An aspartate sits partway along a helix of the carrier domain-containing protein from Nocardia, a charged side chain right beside an exposed leucine. The site around it spans two helices and their neighbouring loops, and the binder modelled against it was a nanobody.

Target sequence: MPHAPHRPGPRPIMITATAIADLITGLDIDLDPATLAPDLPLDQQGLDSMDITTLLIAVEKTFAVKIPTTDADETLTLNQLADHINSVHR

Starting nanobody: EVQLVESGGGVVQPGGSLRLSCAASGFTGTFFLMYWYRQAAGIERELIASILSDGFSDYVDSVKGRFTISRDNSENTMYLQMNSLRAEDTGLYYCAAQTVFMRRGEVEVYDYWGQGTLVTVSS

Modelled complex:
Amino acid sequence: MPHAPHRPGPRPIMITATAIADLITGLDIDLDPATLAPDLPLDQQGLDSMDITTLLIAVEKTFAVKIPTTDADETLTLNQLADHINSVHR
Amino acid sequence: EVQLVESGGGVVQPGGSLRLSCAASGFTGTFFLMYWYRQAAGIERELIASILSDGFSDYVDSVKGRFTISRDNSENTMYLQMNSLRAEDTGLYYCAAQTVFMRRGEVEVYDYWGQGTLVTVSS
């Protein structure tokens, strides 16, 4: 349970679709994130609904954002996630 | 247990260069995010550079063009190449990293910090 002393407060971070995909490596999802295309819907690339929910939770916790389901229900892509995160971090 | 260890600090004259390293041990995945902070005497710690798992990097204005952050994911190591050093770059430089993983069915986010390496820029 390592935690370094003295962490500065949060700062805005520009995020990329590829970095979001790399979150998958820690999430018990049996898929190589390097195979994911940033412009294709996640559900067309081997992620089932539970996988996508898990990834969305990871994004929300990592970046302190909310991902509305109405914005990307059937066509959610990694690029859309990155755009959302970056728009919230003004 | 995950540990971050900085190295490469030292004494250098203005205009000189140093390369800092941050080596991680006890971790077999890839850190989502790694960063460098620095702290000068009497000043609060400031974030100076960050790098994502895909290599995308970002810098504060005071170091842009002079410092370059990089990482080697296969060795879980991050670097900071510091060129054109100035007296105001003097300080204690810390690396930090963030990872995400599933534990007992829950997504967890963890942050790690090193102990720092000293950089002194003086004539």

All structures and effects on binding described here were inferred by computation, not observed in experiments. Residues are numbered sequentially along each chain, without an antibody numbering scheme, and every edit is to the nanobody.

At the start, that aspartate, target D22, formed a hydrogen bond with S53 in CDR2, the second of the nanobody's three binding loops. CDR1 placed F32 between the target's helices, while CDR3 reached target G26, L27 and K61. This sequence was the first running best.

## Design 1: D54I and D58W

In CDR2, D54 hydrogen-bonded to target T16 and lay against T18, while nanobody D58 had no steady partner. Together, D54I and D58W were predicted to be very harmful. No reliable pose emerged. Isoleucine cannot make the side-chain hydrogen bond, which may have mattered, but the tryptophan could also have contributed.

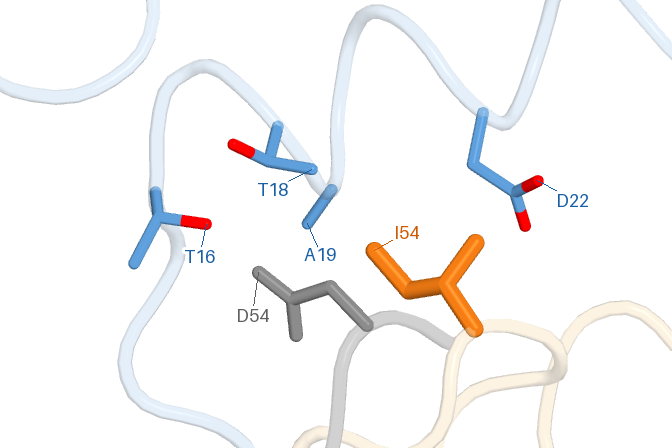
D54I near target T16, T18, A19 and D22, with the old side chain gray, the new one orange and target residues blue. The close-ups each come from a single predicted structure, whose polar contacts are dashed; the text counts only contacts that most of the models share.

## Design 2: S53K and V100L

S53K replaced the CDR2 serine bonded to target D22, and V100L enlarged a CDR3 valine resting on target L23. The prediction was of severe harm, and the nanobody could not be placed with confidence. Although lysine complements aspartate in charge, either new side chain may have been too long for its space.

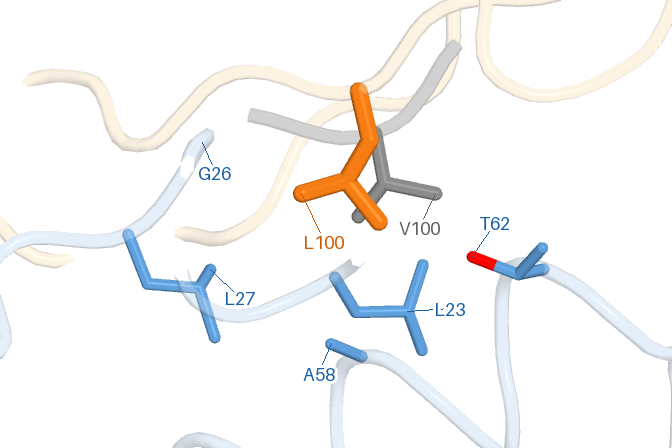
V100L among target L23, G26, L27, A58 and T62.

## Design 3: F32Y and S53N

F32Y added a hydroxyl to the CDR1 ring touching target I15, A19, L23, T62 and F63, while S53N changed the partner of target D22. This pair was also predicted to be very harmful, leaving no trustworthy pose. Burying a hydroxyl among mostly nonpolar groups and disturbing the serine's hydrogen bond were both plausible costs.

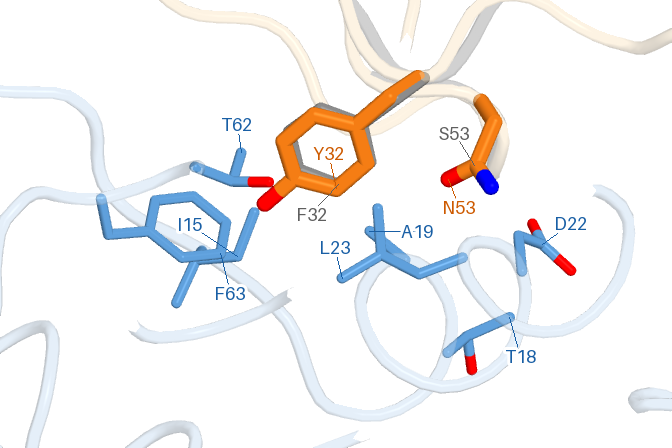
F32Y and S53N laid onto the earlier pose, near target I15, D22, L23 and F63.

## Design 4: D111L and Y112M

Late in CDR3, D111 grazed target P2, H3 and R7, and nanobody Y112 rested on P2. D111L with Y112M was predicted to be helpful and became the running best. The pose shifted: L111 brushed target A4 and R7, M112 had no steady partner, and nanobody F101 eased away from target G26. These sparse contacts did not explain the gain.

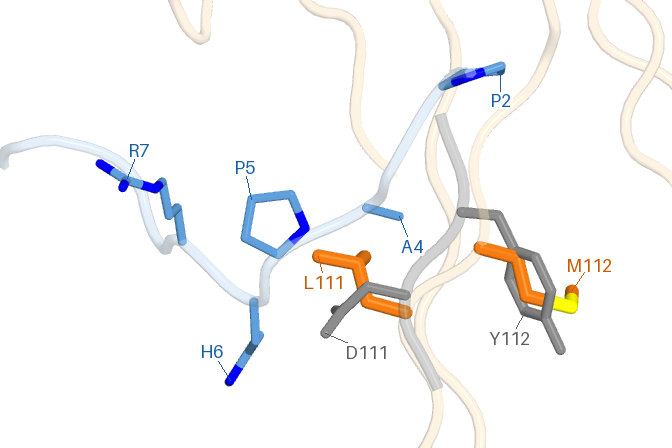
D111L and Y112M beside target P2, A4 and R7.

## Design 5: M102F and M112Y

In CDR3, M102 lay against target L27, D28 and T54 and made a backbone hydrogen bond with G26. M102F came with M112Y, a reversion at a position without steady contact. The predicted effect was strongly harmful. F102 kept the bond but lost target D28, and Y112 found no partner. A rigid ring may fit less well than flexible methionine, though the reversion could share the blame.

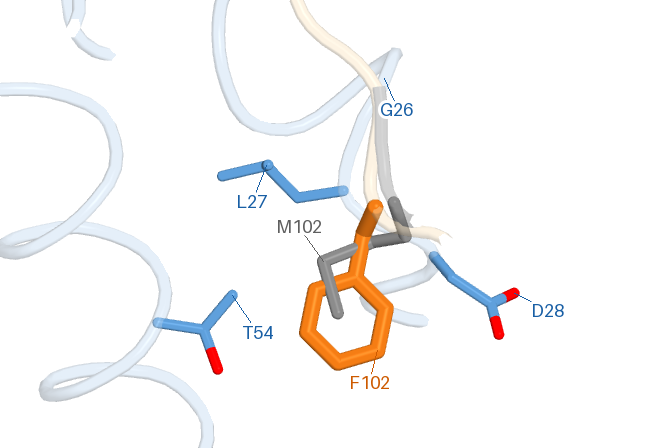
M102F with target G26, L27, D28 and T54.

## Design 6: F56Y

F56Y added a hydroxyl to the CDR2 ring lying on target loop residues I13, M14 and T16. Predicted to be helpful, it joined the running best. Y56 kept target I13 and M14 but lost T16. No new hydrogen bond appeared, so the contacts left the benefit unexplained.

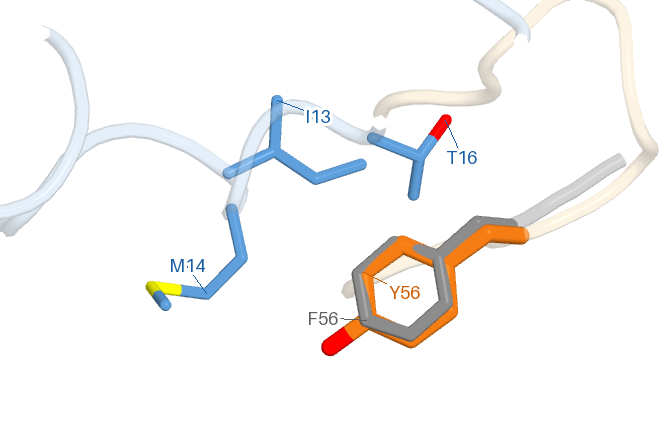
F56Y beside target I13, M14 and T16.

## Design 7: D54S and D58R

D54S shortened the CDR2 residue contacting target T16 and T18, and D58R reversed the charge of one that now touched target I13. The combination came out as very harmful in prediction, with no dependable pose. As in design 1, both aspartates had gone at once, so neither loss could be judged alone.

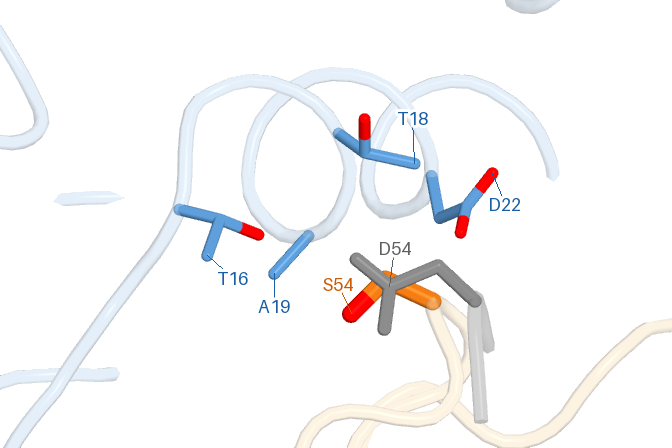
D54S near target T16, T18, A19 and D22.

## Design 8: L33Y

L33 in CDR1 only skimmed target I13. On its own, L33Y was predicted to do substantial harm. The tyrosine reached target P12 and F63, but the pose moved and nanobody L52 lost target I13. Accommodating the larger ring probably disturbed the fit elsewhere, a reminder that added contacts can carry a cost.

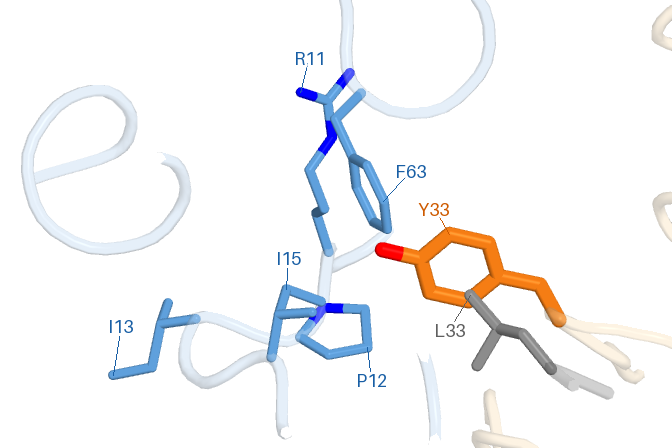
L33Y with target P12, I13, I15 and F63.

## Design 9: S53T and Y56W

Two CDR2 residues grew: S53T at the hydrogen bond to target D22, and Y56W over target I13 and M14. They were predicted to be harmful. T53 kept the bond without the serine's close packing, and W56 retained both partners. Elsewhere, nanobody L52 and V107 stopped packing against target T16 and K61, respectively, suggesting a looser fit.

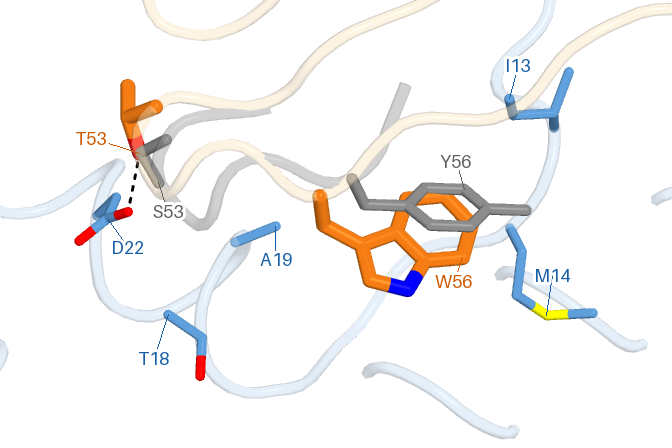
Y56W and S53T near target I13, M14 and D22.

## Design 10: S53T

Here S53T alone altered the serine facing target D22. It too was harmful in prediction. The hydrogen bond survived, and nanobody Q98 gained one to the backbone of target T62, but packing against D22 and between nanobody L52 and target T16 was again lost. Threonine's extra methyl group apparently suited this space poorly.

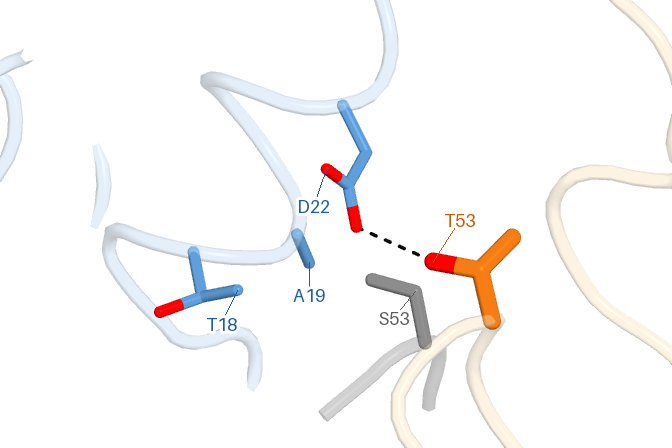
S53T beside target T18, A19 and D22.

## Design 11: G29Q

G29Q gave a side chain to a CDR1 glycine with no steady target contact. The edit was predicted to be harmless but of no clear benefit, and was not kept. Q29 hydrogen-bonded to the backbone of target T25. Such a bond may only repay the cost of displacing water and restraining a flexible side chain.

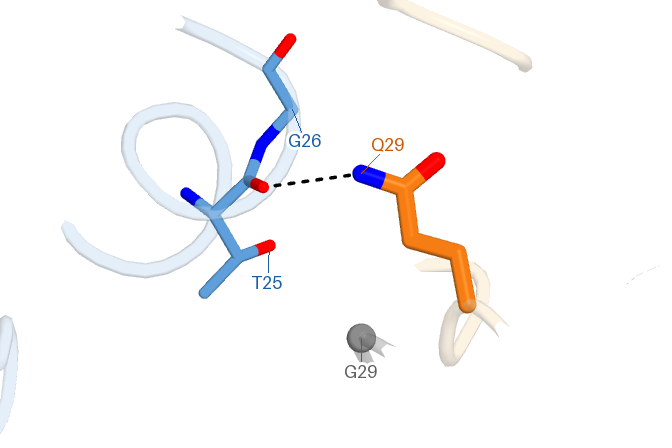
G29Q near target T25 and G26.

## Design 12: F32I and Y56F

F32I removed the CDR1 ring from target A19, L23, T62 and F63, while Y56F restored phenylalanine over target I13 and M14. The pair was predicted to be helpful and became the running best. I32 settled against target D22 and L23, F56 regained target T16, and nanobody L33 reached target F63.

This sequence differed from design 4 only by F32I and outranked design 6, which had itself outranked design 4. That comparison credits the isoleucine, perhaps because it let its neighbour approach the target.

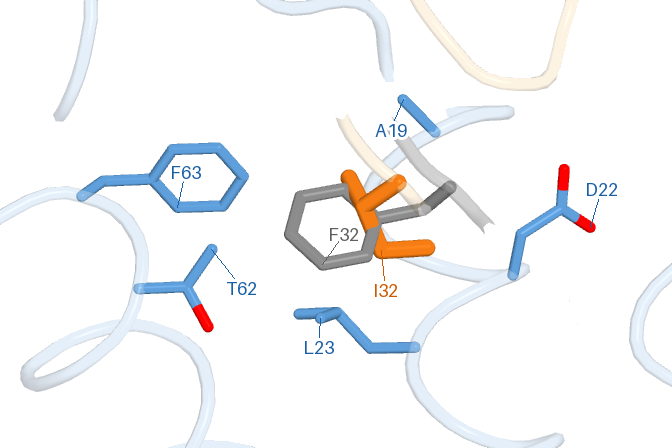
F32I among target A19, D22, L23, T62 and F63.

## Design 13: F101P

F101 in CDR3 made only glancing contact with target G26. The prediction for F101P was harmful. In a shifted pose, proline met target A58 and K61. The backbone bond to target G26 passed from nanobody M102 to R103, and M102 lost target L27 and D28. Proline's constrained backbone likely changed how the loop lined up.

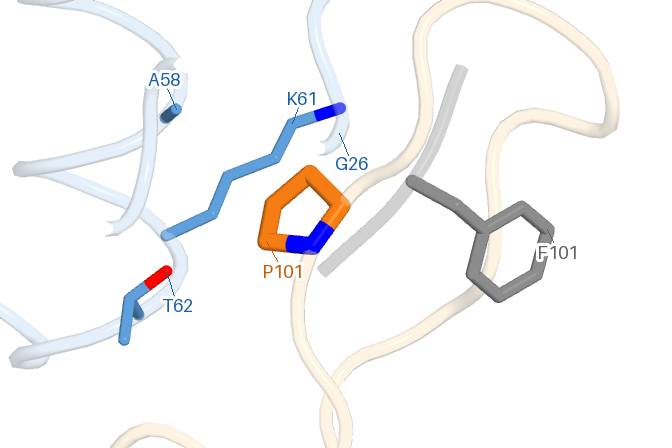
F101P with target G26, A58, K61 and T62.

## Design 14: V100N

V100N put a polar amide where the CDR3 valine touched target L23. It was predicted to be highly harmful. N100 only brushed target L23, G26, L27 and T62, the pose moved, and nanobody F56 lost target I13. This largely nonpolar patch probably offered asparagine little to replace its hydrogen bonds with water.

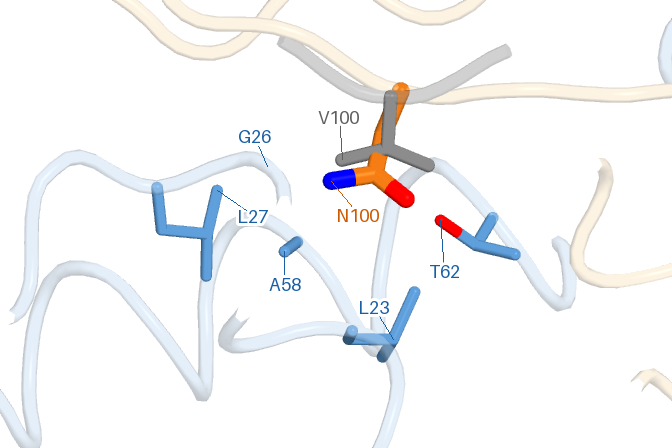
V100N among target L23, G26, L27, A58 and T62.

## Design 15: D54Y

D54Y replaced the CDR2 aspartate that hydrogen-bonded to target T16 and nestled against T16 and T18. A large harmful effect was predicted. Y54 lay on target T18 and D22 without that bond, and the pose shifted. Nanobody L52 lost target I15 and T16, and S53 its packing against target D22. Consistent with designs 1 and 7, the position seemed to favor a compact carboxylate at the start of the target helix.

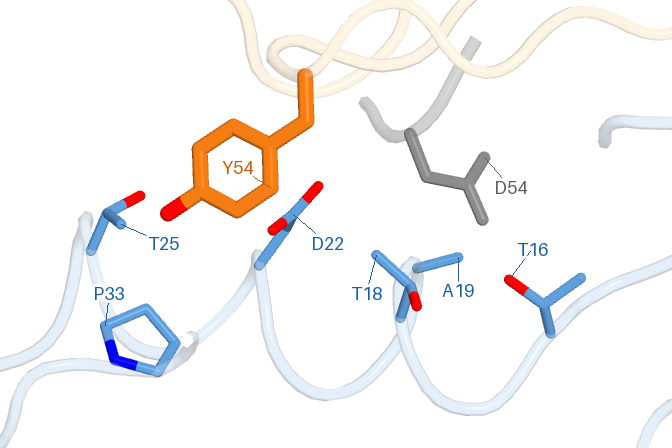
D54Y near target T16, T18, A19 and D22.

## Design 16: I32F and F56S

I32F reverted the CDR1 residue on target D22 and L23, and F56S removed the CDR2 ring covering target I13, M14 and T16. Together they were predicted to be harmful. F32 resumed its earlier contacts, nanobody L33 lost target F63, and S56 scarcely reached target I13 and T16. Both giving up isoleucine and uncovering the loop may have contributed.

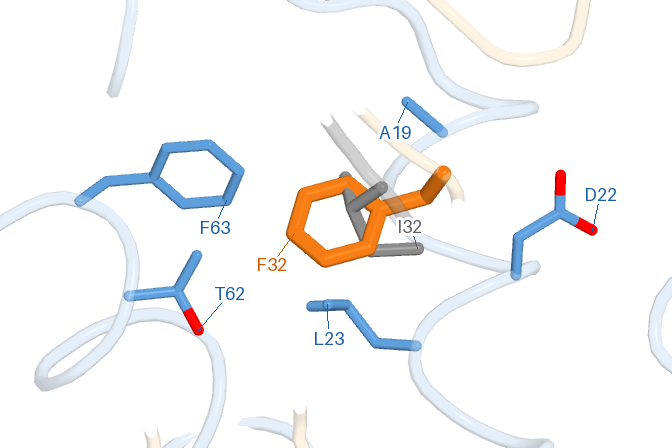
I32F among target A19, D22, L23, T62 and F63.

## Design 17: F101L

F101L exchanged the CDR3 ring grazing target G26 for a smaller, branched side chain. It was predicted to be helpful and was carried forward. L101 still only grazed G26, while nanobody V100 gained target A58 and nanobody V109 lost target T62. The benefit may have been indirect, through a resettling of the loop.

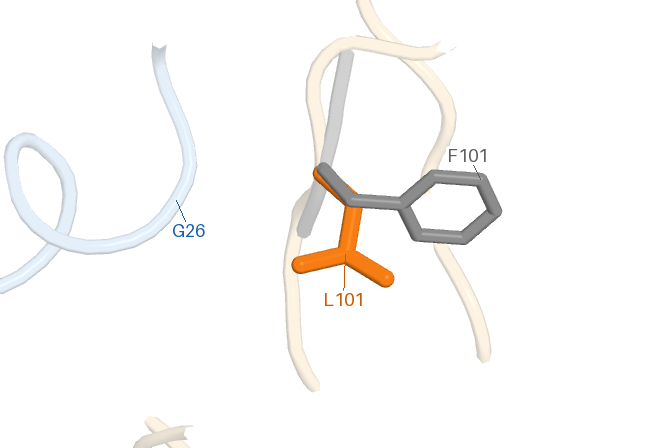
F101L beside target G26.

## What the predictions favor

Design 17 was the best overall, differing from the start by F32I, F101L, D111L and Y112M. It ranked far above the start in prediction, with a confidently modelled interface.

Final nanobody: EVQLVESGGGVVQPGGSLRLSCAASGFTGTFILMYWYRQAAGIERELIASILSDGFSDYVDSVKGRFTISRDNSENTMYLQMNSLRAEDTGLYYCAAQTVLMRRGEVEVYLMWGQGTLVTVSS

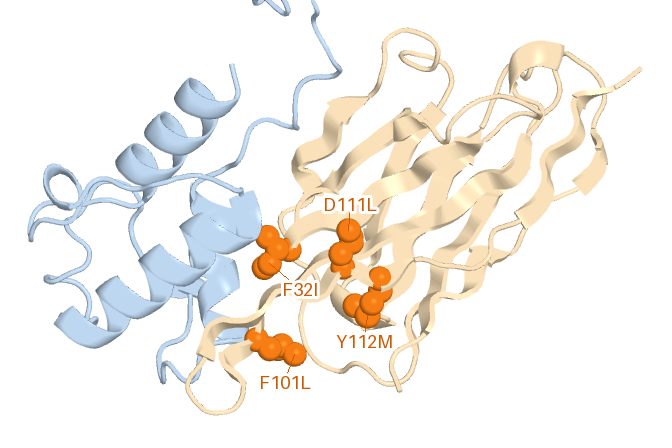
The final complex, with the target pale blue, the nanobody pale orange and side chains that differ from the start as orange spheres.

In CDR2, the predictions favor small, precise polar groups: S53 for target D22 and D54 for target T16. Beside them, they favor nonpolar cover for the target loop from I13 to T16, supplied by L52 and an aromatic ring at 56. In CDR1, they prefer isoleucine to phenylalanine at 32, against target D22 and L23.

In CDR3, the favored design sets nonpolar V100 against target L23, L27 and A58. Nanobody M102 and V107 both cover target L27 and hydrogen-bond through their backbones to target G26 and K61, respectively. Leucine at 101 and the L111 and M112 pair are favored despite little direct contact.

The predictions argue against enlarging S53, replacing D54, or putting tyrosine at 33, a polar amide at 100 or proline at 101. They favor preserving the fit of these loops over adding a contact that disturbs it.